# A nanobody against the helix and strand edge of acylphosphatase

This site on acylphosphatase asks a binder to satisfy an exposed strand backbone while covering a neighbouring helix rich in charged side chains. Polar groups that lose their water need new partners, and the hydrophobic surface lies scattered among acids and lysines.

Target sequence: MTIKTIQIVVTGQVQGVGFRFSTYQKATKIKLTGYVKNLSTGQVEIVTQGSEEQIKELLQWLDDGGPRSAHIERYHVTDYTKDTVFSRFAVTY

Starting nanobody: QVQLQESGGGLVQPGGSLRLSCAASGFTFSKYFMYWVRQAPEKGLEWVSTIGGRGLMLYYKESVKGRFTVSRDNAKNTLYLQMNSLKPEDAAQYYCATGSFSIDGNEFKYRGQGTQVTVSS

Backbone model:
């Protein structure tokens, strides 16, 4: 079992609509670690760490549109290159 | 029966562009993550890009980021790869793939026959 860390940058109507809290709830249920935060661009950054299967579940949720209150236009995934170990999933500011 | 058929390859000069297509049938296209992978002579399969079922998720190999754009048209069951600023190291047989989940496309169940991209200086 391999642990991966990825960065996801979400574009759309995703700030001020409960998106970070919904992401926190979903990631915590899956048992992923990492964080979610608003970016000054109006985007949301998610950094998440876990197994391929755990990450798949989060990505499927985003690809299905995430929470009903948000409108996801697109999201980009990139590798997270730092060797940070996250012990929980947090909303950050 | 899952079928994937790539097209759009050819010969281009460095800096040129090509648009690859992948026609899909035999499964519910919009429910599957799709991958582009490539193979150069004497190399294994190399992942290029991943796109989610609704096209919201985009992920690229670092060396093609900013030059390649993956997209899909779910009404036409077709996957695309727009390749710009092509380099000699991009020359390869390109395949579309699906059937398993892998963030970086290193595990899949189905792929097509491929389409050749040749970049000559």
């Amino acid at each position: 079992m391999t642990i991966k860390t990825i960065q996801i940058v979400v574009t759309g109507q995703v700030q001020g609509v409960g998106f970070r809290f919904s992401t926190y709830q979903k990631a915590t249920k899956i048992k992923l670690t990492g964080y979610v935060k608003n970016l000054s661009t109006g985007q949301v950054e998610i950094v998440t760490q876990g197994s391929e299967e755990q990450i798949k579940e989060l990505l499927q949720w985003l690809d299905d549109g995430g929470p009903r209150s948000a409108h996801i236009e697109r999201y980009h995934v990139t590798d997270y290159t730092k060797d940070t170990v996250f012990s929980r999933f947090a909303v950050t500011y | 029966q899952v079928q994937l058929q790539e097209s759009g390859g050819g010969l281009v000069q460095p800096g040129g562009s090509l648009r690859l297509s992948c026609a899909a049938s035999g499964f519910t296209f919009s429910k599957y993550f799709m991958y582009w992978v490539r193979q150069a002579p004497e190399k294994g399969l190399e992942w290029v890009s991943t796109i989610g079922g609704r096209g919201l998720m985009l992920y690229y190999k670092e060396s093609v980021k900013g030059r390649f754009t993956v997209s899909r048209d779910n009404a036409k069951n077709t996957l695309y790869l727009q390749m710009n600023s092509l380099k000699p190291e991009d020359a390869a047989q390109y395949y579309c793939a699906t059937g398993s989940f892998s963030i970086d496309g290193n595990e899949f169940k189905y792929r097509g026959q491929g389409t050749q991209v040749t970049v000559s200086s």

No nanobody here was made or assayed; the structures and outcomes are all computed predictions. Numbering is sequential along each chain and follows no antibody scheme. Each round modified the best design so far, and replacements were carried forward only where stated.

## CDR2 and CDR3 along the helix and strand

Round 1 made G52K in CDR2 and was far inferior by the score. The glycine had only grazed target D63, and the variant could not be placed reliably. A lysine might seem to complement that acid, but there was probably no room for it.

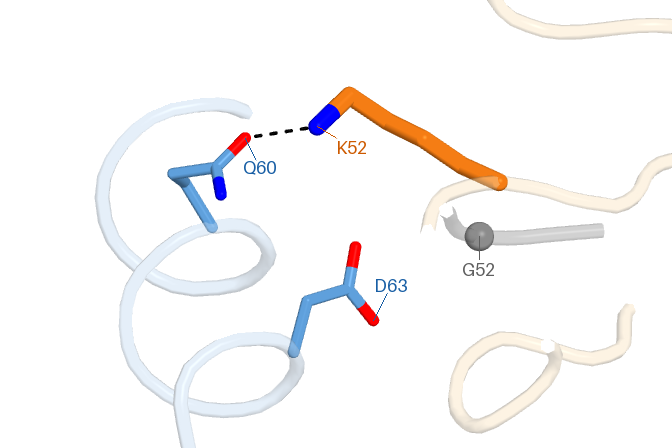
G52K near target Q60 and D63, with the old residue gray, the new one orange and target residues blue. Only one of the repeated predictions is pictured each time, with dashes for its possible hydrogen bonds; only those that persist from model to model count as bonds in the text.

Round 2 tried Y59H in CDR2, which left the score about level. The tyrosine had rested against target V77 and T78 and hydrogen-bonded to D79. Histidine kept contact with target V77 and bonded to its backbone, apparently an even exchange.

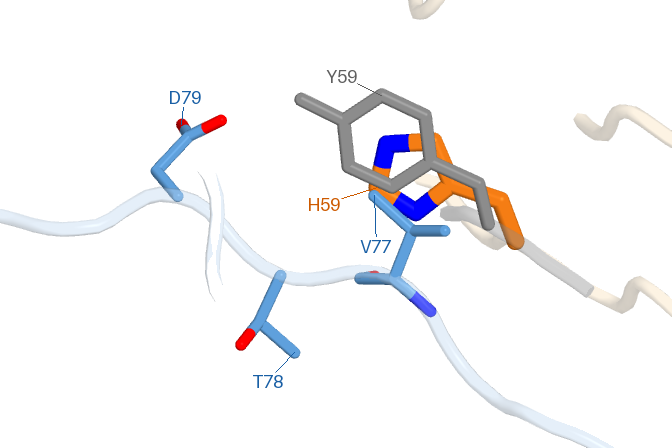
Y59H beside target V77, T78 and D79.

In round 3, F101S in CDR3 was superior by the score and was kept. Phenylalanine had leaned on target K56, whereas serine only brushed E52, E53 and K56. Binder I103 lost a backbone hydrogen bond to target E52, but binder F33 gained packing against target K56, Q60 and D63. Removing the ring may have let CDR1 settle against the helix.

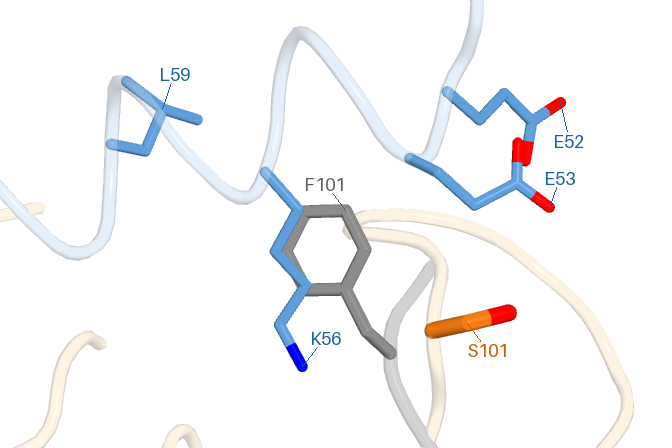
F101S with target E52, E53, K56 and L59.

Round 4 combined G53A/S102G and roughly tied with the best design so far. Binder position 53 kept its backbone hydrogen bond to target D63, while glycine gave up the serine's bond and packing with target E52. New backbone bonds from binder L56 and M57 to target D63 may have compensated.

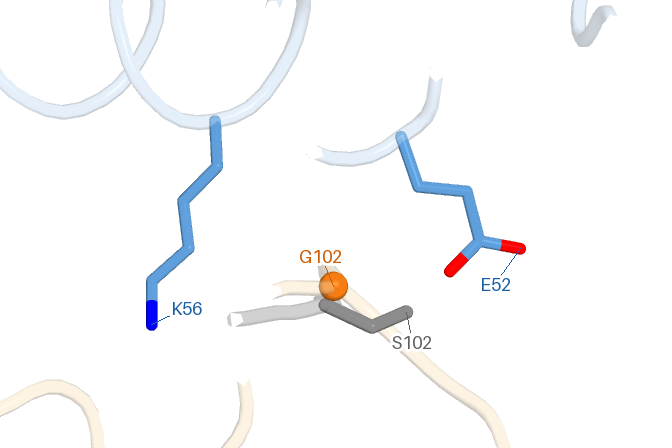
S102G near target E52 and K56.

Y32F/S102G, in round 5, made no appreciable difference to the score. Neither aromatic residue at CDR1 position 32 held a steady target contact. The serine's bond to target E52 was again removed without evident cost, suggesting that it was dispensable.

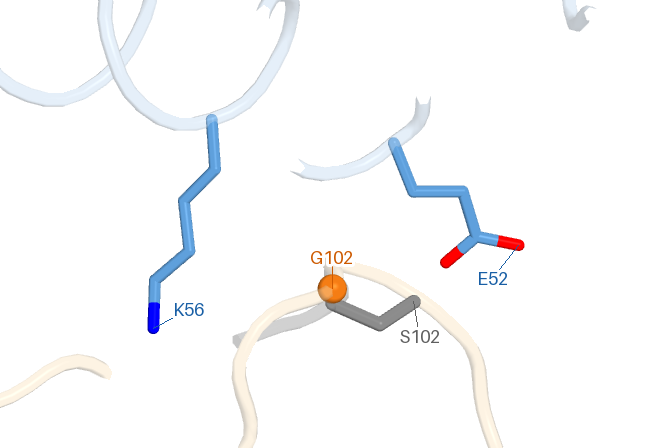
S102G alongside target E52 and K56.

Round 6 paired Y35E/Y59N and proved far inferior by the score. Binder Y35 had hydrogen-bonded to target K56, and binder Y59 to target D79 while lying against V77. The variant had no dependable pose. Shorter side chains may have failed to bridge these gaps, but neither replacement could be blamed separately.

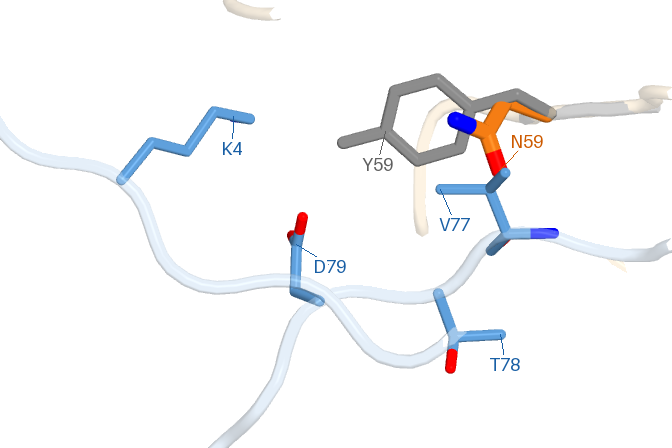
Y59N, overlaid on the earlier design's pose, with target K4, V77, T78 and D79.

## CDR1, CDR3 and the charged surface

Round 7 introduced S100G in CDR3, a variant inferior by the score. The backbone bond to target K56 survived. Binder S102 lost its bond to target E52, but earlier rounds had tolerated that, and other contacts were gained. The contacts did not explain the decline; added loop flexibility was one possibility.

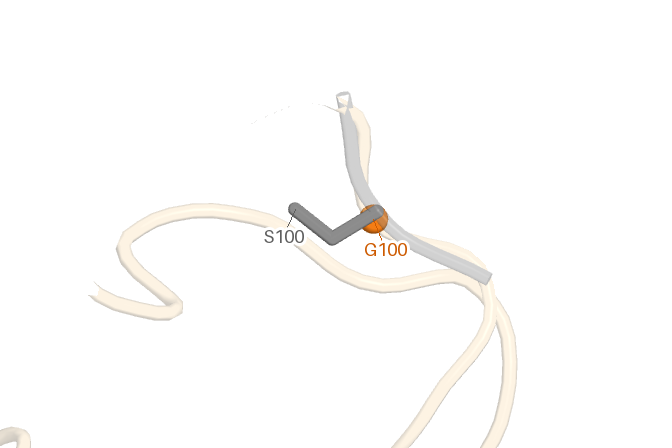
Close-up of the S100G replacement.

The round 8 pair, F33I/G53A, was superior by the score, and both replacements were carried forward. Binder F33 had covered target K56, L59, Q60 and D63, whereas isoleucine scarcely reached K56. Alanine retained the backbone bond to target D63, and binder I103 gained packing on target K4. Less bulk against the helix may have eased the fit, although neither replacement was tried alone.

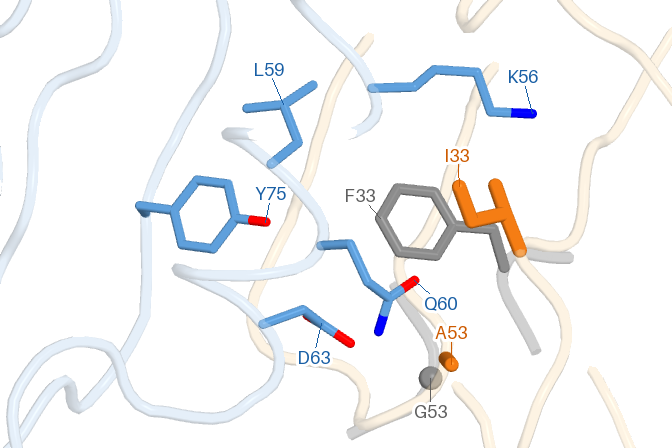
F33I/G53A with target K56, L59, Q60, D63 and Y75.

Round 9 lengthened a CDR3 acid with D104E and was inferior by the score. Both acids formed a salt bridge with target K4 and sat near target D79, though glutamate avoided the like charge of E52. Those contacts offered no clear reason for the decline; the loss of packing between binder L56 and target I72 may have contributed.

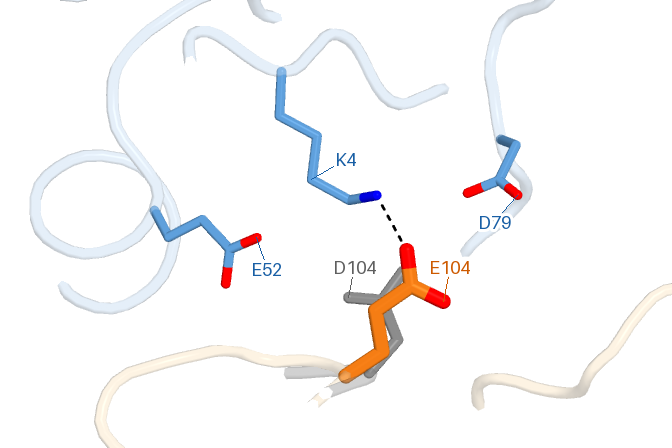
D104E among target K4, E52 and D79.

With S102D, round 10 was far inferior by the score. Serine had hydrogen-bonded to target E52, and aspartate instead pressed a negative charge against it. Binder L56 also lost contact with target I72. Since glycine had been tolerated here, repulsion was a likelier cause than the missing bond.

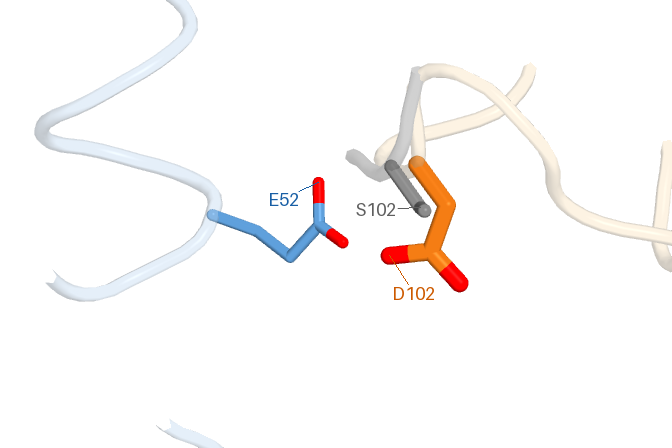
S102D next to target E52.

## CDR2 between the strand edge and the helix end

Round 11 made L58W, which came out far inferior by the score. Leucine had paired its backbone with target Y75 and V77, as neighbouring strands do in a sheet, and laid its side chain against H76. No reliable pose emerged with tryptophan, whose bulk may have prevented that close pairing.

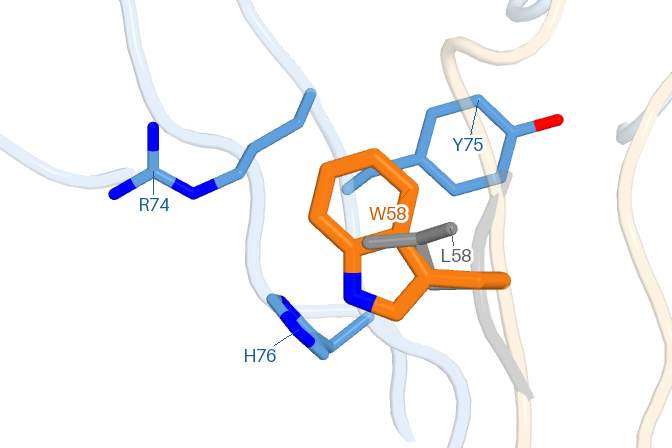
L58W, overlaid on the earlier design's pose, with target R74, Y75 and H76.

Round 12 made L56R, which came out far superior by the score and was kept. Arginine preserved the leucine's packing on target D63, I72 and Y75 and its backbone pairing with Y75. It added contact with target G65, hydrogen bonds to the backbones of D63 and I72, and a bond from its own backbone to D63. Nearby, binder G55 gained a backbone bond to target D63, and binder M57 reached target L59. Arginine probably suited the site because its aliphatic stem could stand in for leucine while its tip donated hydrogen bonds to exposed carbonyls.

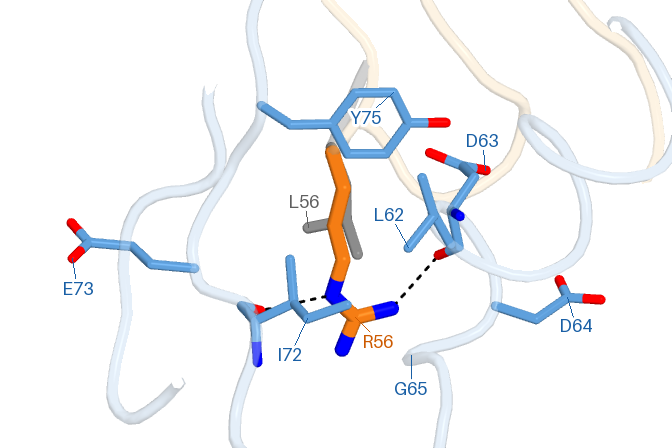
L56R among target L62, D63, D64, G65, I72, E73 and Y75.

In round 13, A53H/R56T was far inferior by the score. Histidine added packing and a hydrogen bond with target Q60. Threonine bonded to target D63 and still paired with Y75, but lacked the arginine's packing and its bonds to the D63 and I72 backbones. The recent gains at binder G55 and M57 also vanished. Losing the arginine's reach was a plausible cause, though histidine may have contributed.

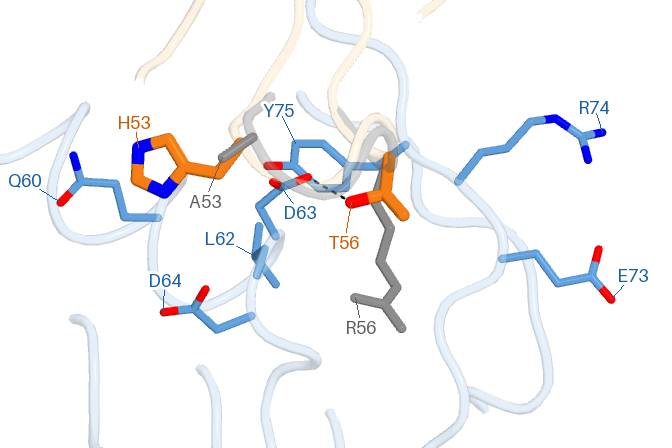
A53H/R56T with target residues including Q60, D63, D64 and Y75.

Round 14 tried R54H/S102I and was inferior by the score. Histidine kept the arginine's contacts with target D63 and added hydrogen bonds to D63 and D64. Isoleucine traded the serine's bond to target E52 for packing. Either removing a positive charge near acids or covering a carboxylate with hydrocarbon could have carried the cost.

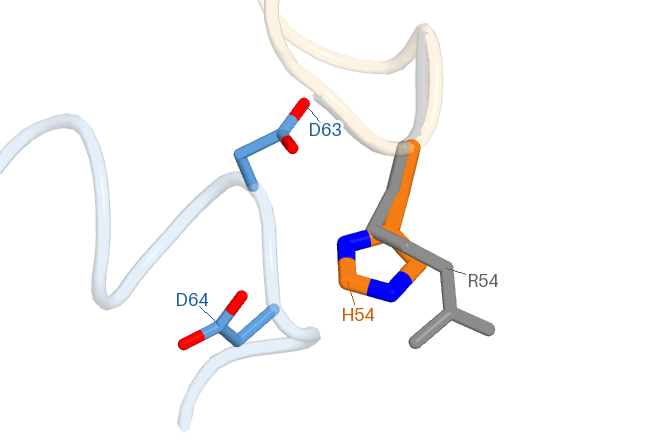
R54H beside target D63 and D64.

G52N, the replacement in round 15, was far inferior by the score. Glycine had lain just within reach of target D63, and the asparagine variant could not be positioned with confidence. Together with G52K, this suggested a need for minimal bulk or for a backbone shape that glycine adopts easily.

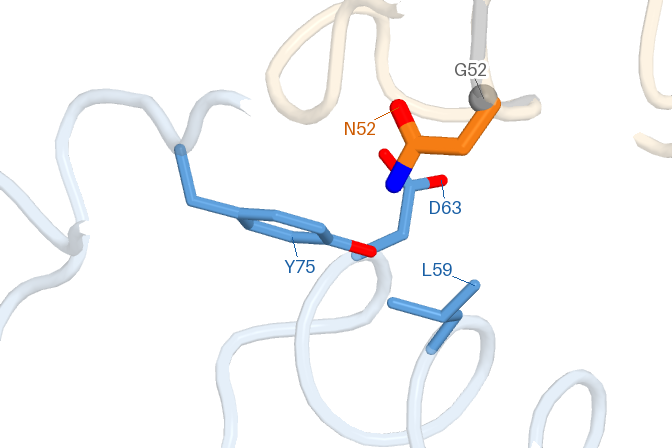
G52N, overlaid on the earlier design's pose, with target L59, D63 and Y75.

Round 16 combined R56K/Y59S, giving a variant far inferior by the score. The nanobody took a different pose, in which the new lysine had no lasting target contact and the serine met target E73 instead of V77 and D79. Positive charge at binder position 56 was thus insufficient to hold this variant in place, but either replacement could have caused the shift.

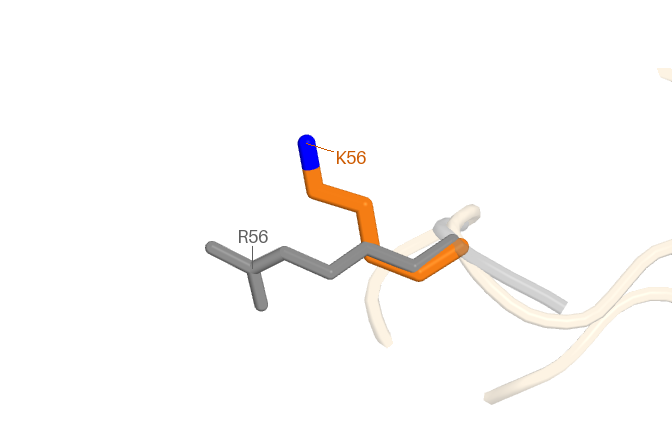
R56K, with the old binder overlaid on the new pose.

In round 17, G52Q/R56K was far inferior by the score. No trustworthy pose remained to compare with the arginine's network around target D63 and I72. The earlier results at binder position 52 suggested that glutamine alone could account for this, leaving the lysine's effect unresolved.

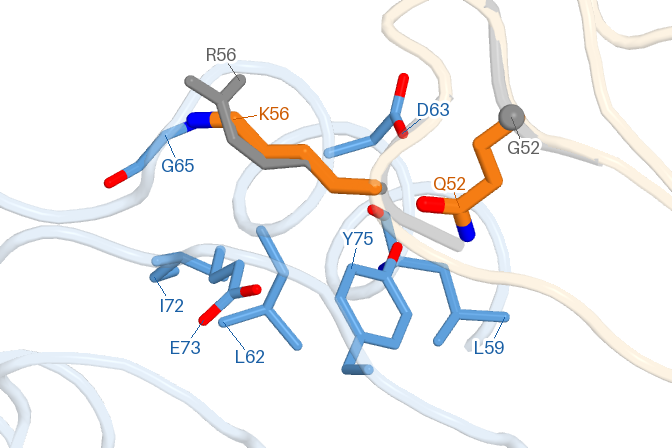
G52Q/R56K, overlaid on the earlier design's pose, with target residues including D63, G65, I72 and Y75.

## The whole interface

The best design overall came from round 12 and carried F33I/G53A/L56R/F101S. It was far superior to the start by the score, and its interface was predicted with confidence.

Final nanobody: QVQLQESGGGLVQPGGSLRLSCAASGFTFSKYIMYWVRQAPEKGLEWVSTIGARGRMLYYKESVKGRFTVSRDNAKNTLYLQMNSLKPEDAAQYYCATGSSSIDGNEFKYRGQGTQVTVSS

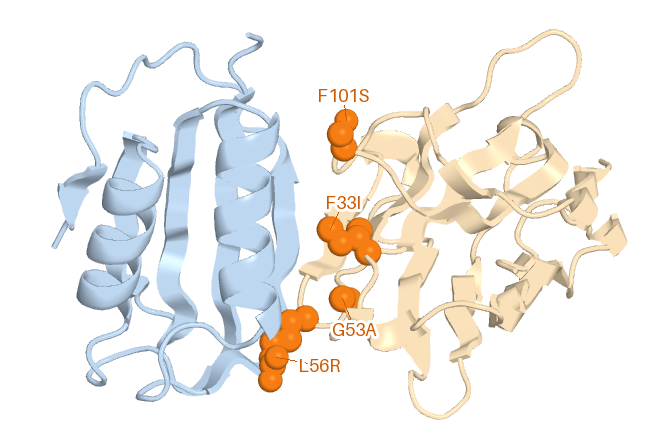
The final complex, with the target pale blue, the binder pale orange and side chains that differ from the start as orange spheres.

The predictions favored a CDR2 that paired its backbone with target Y75 and V77 and offered backbone hydrogen bonds to target D63. On the binder, that meant arginine at 56 for packing and polar reach, leucine at 58 and glycine at 52. Tyrosine or histidine served at 59.

Along the helix, they favored serine over phenylalanine at binder position 101, serine over glycine at 100, and I33 together with A53. Binder position 102 suited a small, neutral residue, and aspartate was preferred to glutamate at 104, opposite target K4.

The clearest predicted liabilities were a larger residue at binder position 52, tryptophan at 58 and an acid at 102 beside target E52. Replacing binder Y35, R54 or R56 also looked risky, although that evidence came only from paired replacements.